Designing a nanobody against a CxxC motif-containing protein

The target was a CxxC motif-containing protein from Spirochaetales.

Target sequence, possibly a single domain: MNDKKTFPMTCIICPMGCTMEVTTEGEGANRRVVSVTDNGCKRGPEYVEKELLNPTRTLTTTITVQNGDLTVVPVKTAGEVPKNMLLQCMEVIRRATVKAPIKTGDVLLHDILGTGVNVVSCARVNKK

Starting nanobody, numbered sequentially rather than by an antibody scheme: QLQLVESGGGLVQPGGSLRLSCEASGFTVGINNMAWYRQAPGKQRELVAFINFLGSTNYADSVKGRFTISRDNAKNTVYLQMNSLRPEDTAIYYCAKRNYSAFGRPYDYWGKGTPVTVSS

The two are predicted to dock like this:
Amino acid sequence: MNDKKTFPMTCIICPMGCTMEVTTEGEGANRRVVSVTDNGCKRGPEYVEKELLNPTRTLTTTITVQNGDLTVVPVKTAGEVPKNMLLQCMEVIRRATVKAPIKTGDVLLHDILGTGVNVVSCARVNKK
Amino acid sequence: QLQLVESGGGLVQPGGSLRLSCEASGFTVGINNMAWYRQAPGKQRELVAFINFLGSTNYADSVKGRFTISRDNAKNTVYLQMNSLRPEDTAIYYCAKRNYSAFGRPYDYWGKGTPVTVSS
Repeated sequence: MNDKKTFPMTCIICPMGCTMEVTTEGEGANRRVVSVTDNGCKRGPEYVEKELLNPTRTLTTTITVQNGDLTVVPVKTAGEVPKNMLLQCMEVIRRATVKAPIKTGDVLLHDILGTGVNVVSCARVNKK
Repeated sequence: QLQLVESGGGLVQPGGSLRLSCEASGFTVGINNMAWYRQAPGKQRELVAFINFLGSTNYADSVKGRFTISRDNAKNTVYLQMNSLRPEDTAIYYCAKRNYSAFGRPYDYWGKGTPVTVSS
């Protein structure tokens, strides 16, 4: 069976903000990008985009903690973000560091990547 | 509430310098895409400089080498350093925050703007 998946992704690296087609292989942590097409092009009929579900997802992962009794804390997006921005959201969270103490529900990052969605803690981390 | 407050504009002679500031509230500058735009009388608003969430920058050709976008995450502020100013740089300068809809389509939130006049 092929592991390849093709999906749209909004480019947020440059000011154009074009929707690209991205093909990936693999699952989970082993997922890799195989190809990107339609970069810089948005000629597809608006109707096609309107007819496709523009899926969103809640993202769950960990964030690095300074001065805590644990070095990481589980986090989630407090709402759904566009699926085509998940990899970029992961890049933001992977680079971020927060300071203990942390309580469950604390907002650790505000408005990730202009989505209107905050990143919140799923657990408590006490100060060292 | 989202808020962008620009300052630092004014009247300057050709060849001079200005530093524009954009103080943000209601969101974290360091994890968002930010931009400076300008609009001269009778012209469309144009992108001047862009800084993405990774800190990489892009500039309009007309300002490359003269203007520098930067940010100070501790102050939640974006800057535009404008050197070697020319009369053609006369415009209202706007700070912008890049937002994305639930469908991933980009749109910008704009500040009120700060006027810059380059004239002898």

All structures and binding outcomes here were predicted from computed models of the complex, and none was measured.

The first variant changed A102→L in the binder's CDR3 and, set against the starting design, was predicted to be a roughly equivalent binder. The starting design had no reliable placement on the target, whereas in the variant L102 rested against target T56. That contact brought no clear gain, so the starting design remained the parent, the best design so far on which each variant was built.

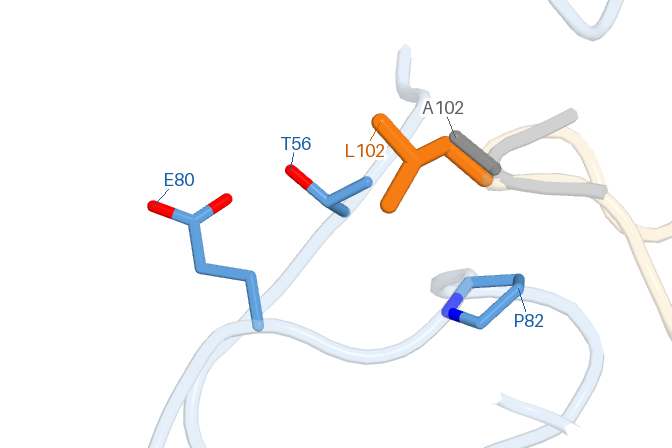
A102→L near target T56, E80 and P82, with the old side chain in gray, the new one in orange and target residues in blue. In every panel, a dashed line is a polar contact in that particular model; the discussion ignores those that don't recur across predictions.

Given F53→Y in CDR2, the binder was expected to bind worse than the parent. Tyrosine kept the aromatic ring and added a polar hydroxyl. Neither design settled into a trustworthy pose, so no contact could explain the loss, and F53 stayed.

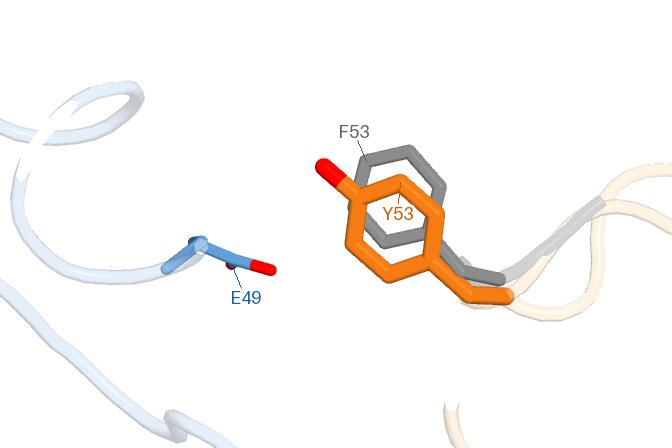
F53→Y near target E49, with the parent laid onto the variant's pose.

Predicted binding under S101→L in CDR3 was impaired. A small polar side chain became a bulky hydrophobic one, but with both complexes uncertain, the cause remained unknown. The change was dropped.

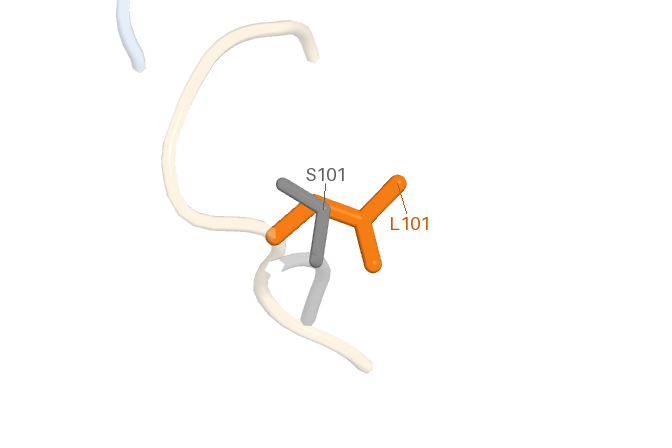
S101→L, with no target residue close enough to be drawn.

Upon I31→T in CDR1, the complex was predicted to form less readily. Threonine offered less hydrophobic surface than isoleucine, which may have mattered, although neither design had a dependable pose to show where. The parent kept I31.

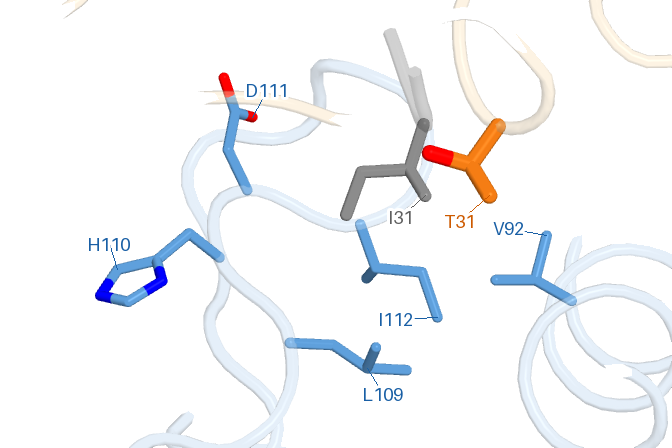
I31→T with target V92, L109, H110, D111 and I112.

The R98→L variant in CDR3 was a weaker binder than the parent in the models. The change removed a positive charge near the base of the loop. Placement on the target was doubtful before and after, leaving the result unexplained, and R98 was retained.

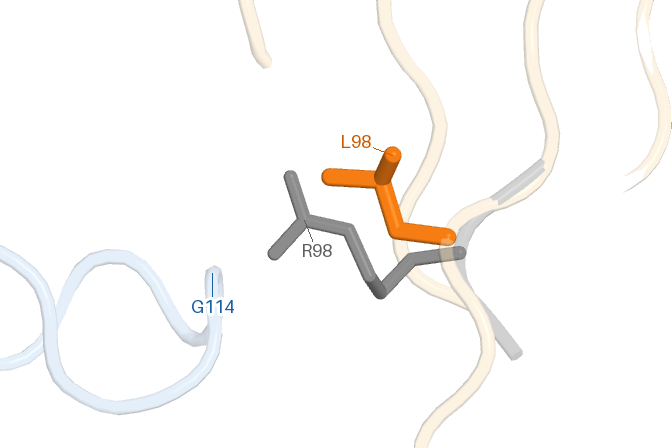
R98→L near target G114, with the parent laid onto the variant's pose.

With Y100→R in CDR3, the binder was expected to bind the target worse. A flexible, charged side chain replaced an aromatic ring, perhaps giving up a useful packing surface, though neither model was certain enough to confirm this. The starting design was still the parent.

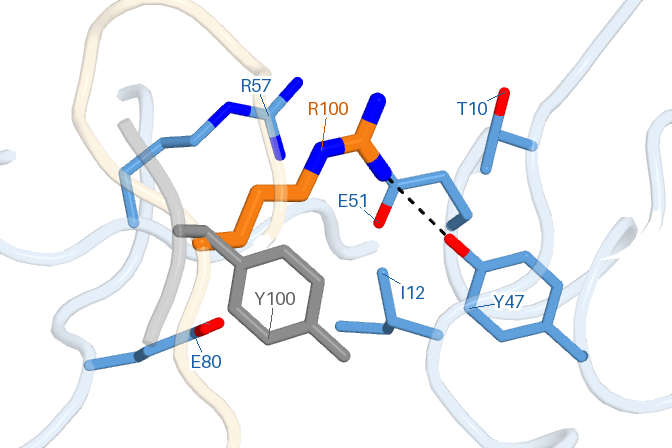
Y100→R with target T10, I12, Y47, E51, R57 and E80, the parent laid onto the variant's pose.

Computed binding under T28→D in CDR1 was improved. Unlike its parent, this variant took up a defined pose. Binder D28 lay against H110 in a target loop, paired with it through backbone-to-backbone hydrogen bonding, and also hydrogen-bonded from its side chain to the H110 backbone. Threonine could in principle have paired through the backbone too, so the carboxylate, a good hydrogen-bond acceptor, probably made the difference. This variant became the parent.

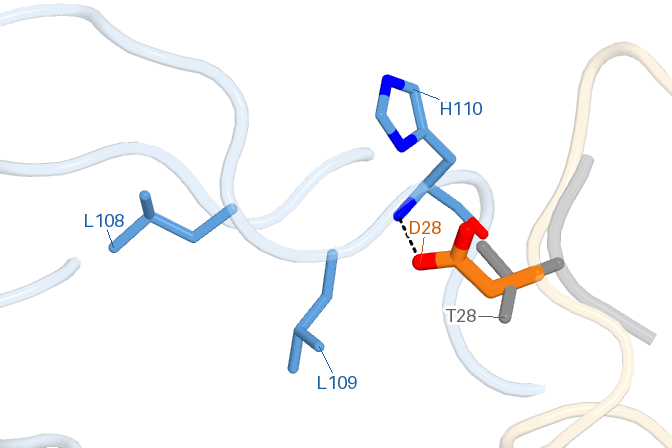
T28→D with target L108, L109 and H110.

Upon N32→Q in CDR1, the modelled complex formed less readily. In the parent, binder N32 hydrogen-bonded to the backbone of target D111 and G114 and sat against target L113. With glutamine, the pose became uncertain. The amide was the same but one methylene farther out, which suggested that the fit against this loop depended on length. N32 was kept.

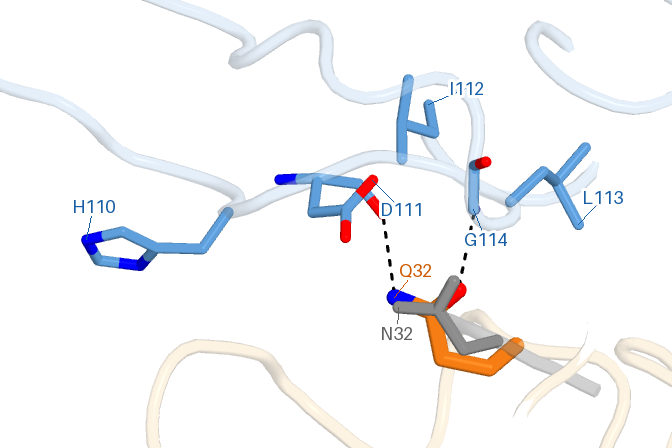
N32→Q with the target stretch from H110 to G114.

The N33→D variant in CDR1, set against the parent, was predicted to be a stronger binder. Neither residue touched the target consistently, and elsewhere binder F50 and P106 lost their packing on target P15 and T10, respectively. These contacts did not explain the gain, though an indirect effect of charge or loop shape was possible. D33 was carried forward alongside D28.

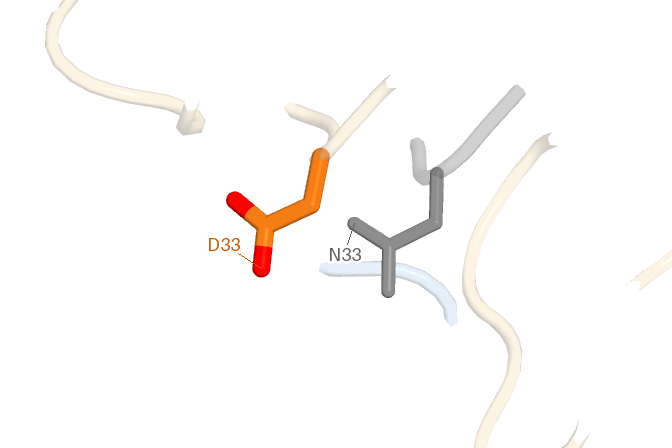
N33→D, with no target residue near enough to appear.

Given F103→Q in CDR3, the binder was expected to bind better. Its F103 had only grazed target N54, and Q103 made no lasting contact in this variant. One plausible reading was that a large hydrophobic ring with little to pack against suited the position less than a polar amide did. Q103 joined the parent.

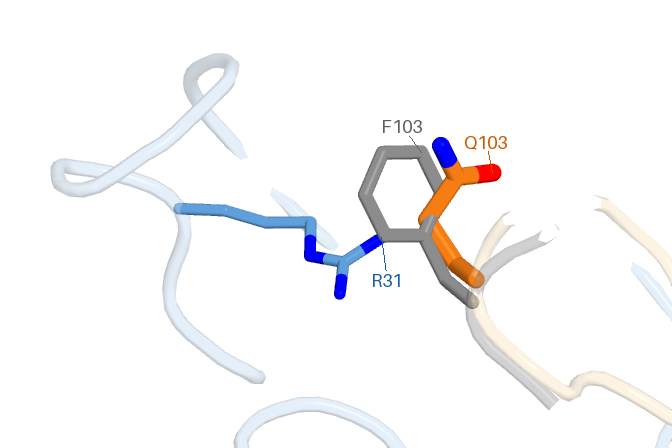
F103→Q near target R31, with the parent laid onto the variant's pose.

Under F53→W in CDR2 together with A102→S in CDR3, predicted binding was improved. Binder F53 had packed against target Q88, V92 and L113. W53 kept V92 and L113 and exchanged Q88 for E91 and R95, farther along the target helix. The larger indole may have covered the hydrophobic patch while reaching the aliphatic stems of those charged residues. Binder S102 brushed target T56 and P82, where alanine had made no stable contact. Both changes were carried forward, and neither could be credited alone.

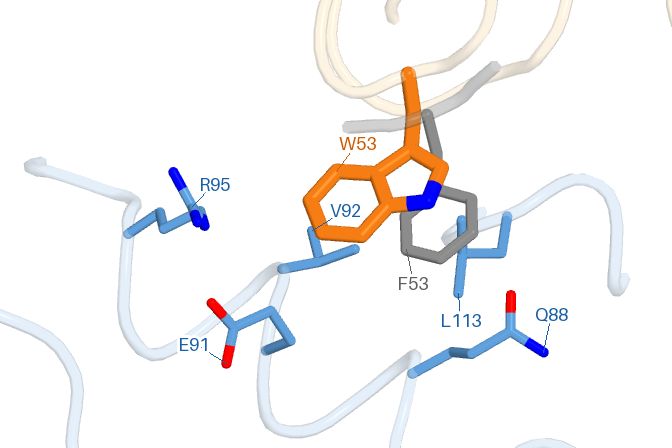
F53→W with target Q88, E91, V92, R95 and L113.

Upon G26→I in CDR1, the complex was predicted to form far less readily. Binder G26 had made only glancing contact with target H110, yet the variant lost its defined pose. Glycine allows backbone angles that a branched residue resists, so isoleucine may have distorted the loop leading into D28. The parent was unchanged.

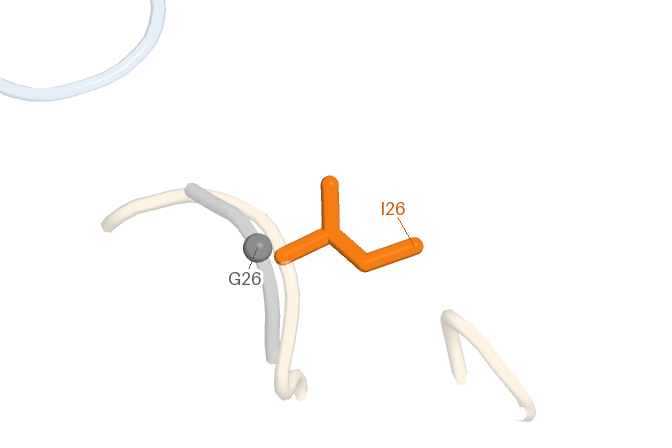
G26→I, with the variant laid onto the parent's pose and no target residue close enough to be drawn.

The D28→N variant in CDR1 was a far weaker binder than the parent in the models. In this parent, D28 hydrogen-bonded to the side chain of target H110 as well as packing on that residue and bonding to its backbone. Asparagine had nearly the same shape but gave no reliable pose. Since neutral threonine had also done less well here, the negative carboxylate seemed to be the important feature. D28 stayed.

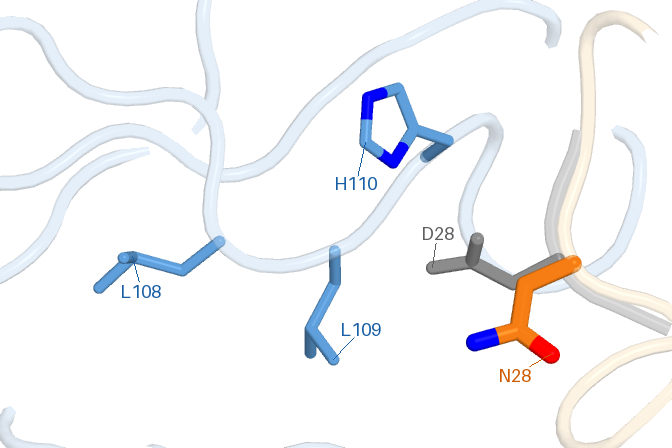
D28→N with target L108, L109 and H110, the variant laid onto the parent's pose.

With N32→T in CDR1, the binder was expected to bind much worse. The parent's asparagine had bonded to the backbone of target D111 and G114 while leaning on L113, and the variant could not be placed with confidence. Threonine, shorter and lacking an amide, probably could not reproduce that arrangement. The change was discarded.

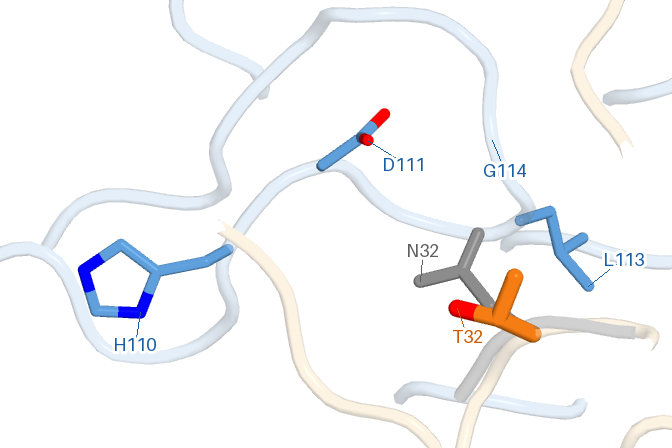
N32→T with target H110, D111, L113 and G114.

Under N32→Q in CDR1 combined with W53→F in CDR2, computed binding was greatly impaired. Binder Q32 still hydrogen-bonded to the backbone of target D111 and G114 but no longer packed against L113. Binder F53 returned to target Q88, V92 and L113, giving up E91 and R95, and binder D28 lost its bond to the side chain of target H110. The longer amide could therefore reach its partners, though perhaps at a cost to the surrounding fit. N32→Q alone had been unfavorable in an earlier parent, but the share of each change here could not be separated. Neither was kept.

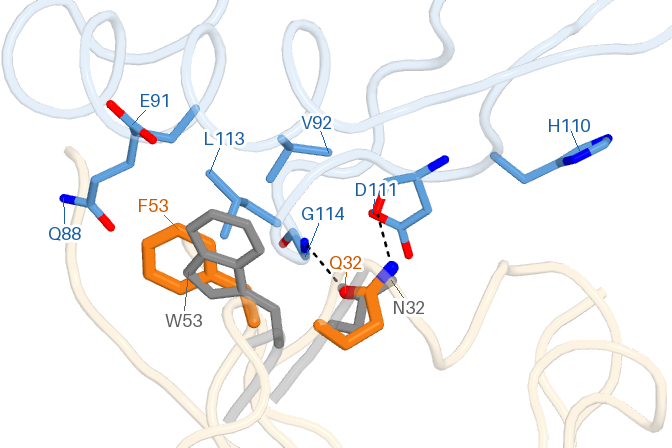
N32→Q and W53→F with target Q88, E91, V92, H110, D111, L113 and G114.

The best design overall carried T28→D, N33→D, F53→W, A102→S and F103→Q. It was predicted to bind far better than the starting design, and its interface was modelled with moderate confidence.

Final sequence: QLQLVESGGGLVQPGGSLRLSCEASGFDVGINDMAWYRQAPGKQRELVAFINWLGSTNYADSVKGRFTISRDNAKNTVYLQMNSLRPEDTAIYYCAKRNYSSQGRPYDYWGKGTPVTVSS

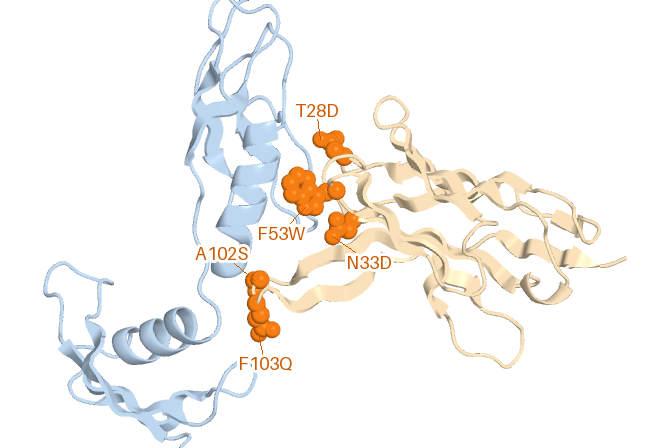
The whole final complex, with the target in pale blue, the binder in pale orange and the side chains that differ from the start as orange spheres.

The predictions favored a binder that gripped the target loop from L109 to G114, largely through its backbone. CDR1 carried much of this interface, with an aspartate at 28 for target H110 and an asparagine at 32 for target D111, L113 and G114. Hydrophobic I31 packed against target V92, L109 and I112 and paired with the L113 backbone, which in hindsight may explain the cost of threonine there. Binder F27 lay against target D111, and binder K97 formed a salt bridge with it, though neither position was varied.

Along the neighboring helix, the models favored large packing side chains. Binder W53 covered target E91, V92 and R95 as well as L113, with binder L54 also on R95. Binder Y100 rested on target M85 and G114 and paired with the G114 backbone. At the margins, the preferred design had polar residues: D33, S102 and Q103, the last lying against target N54 in the final model.

The predictions argued against replacing the binder's G26 with bulky isoleucine, neutralizing D28, making I31 polar, or giving position 32 a longer or shorter side chain. They also disfavored tyrosine at 53, arginine at 100 and leucine at 98 or 101.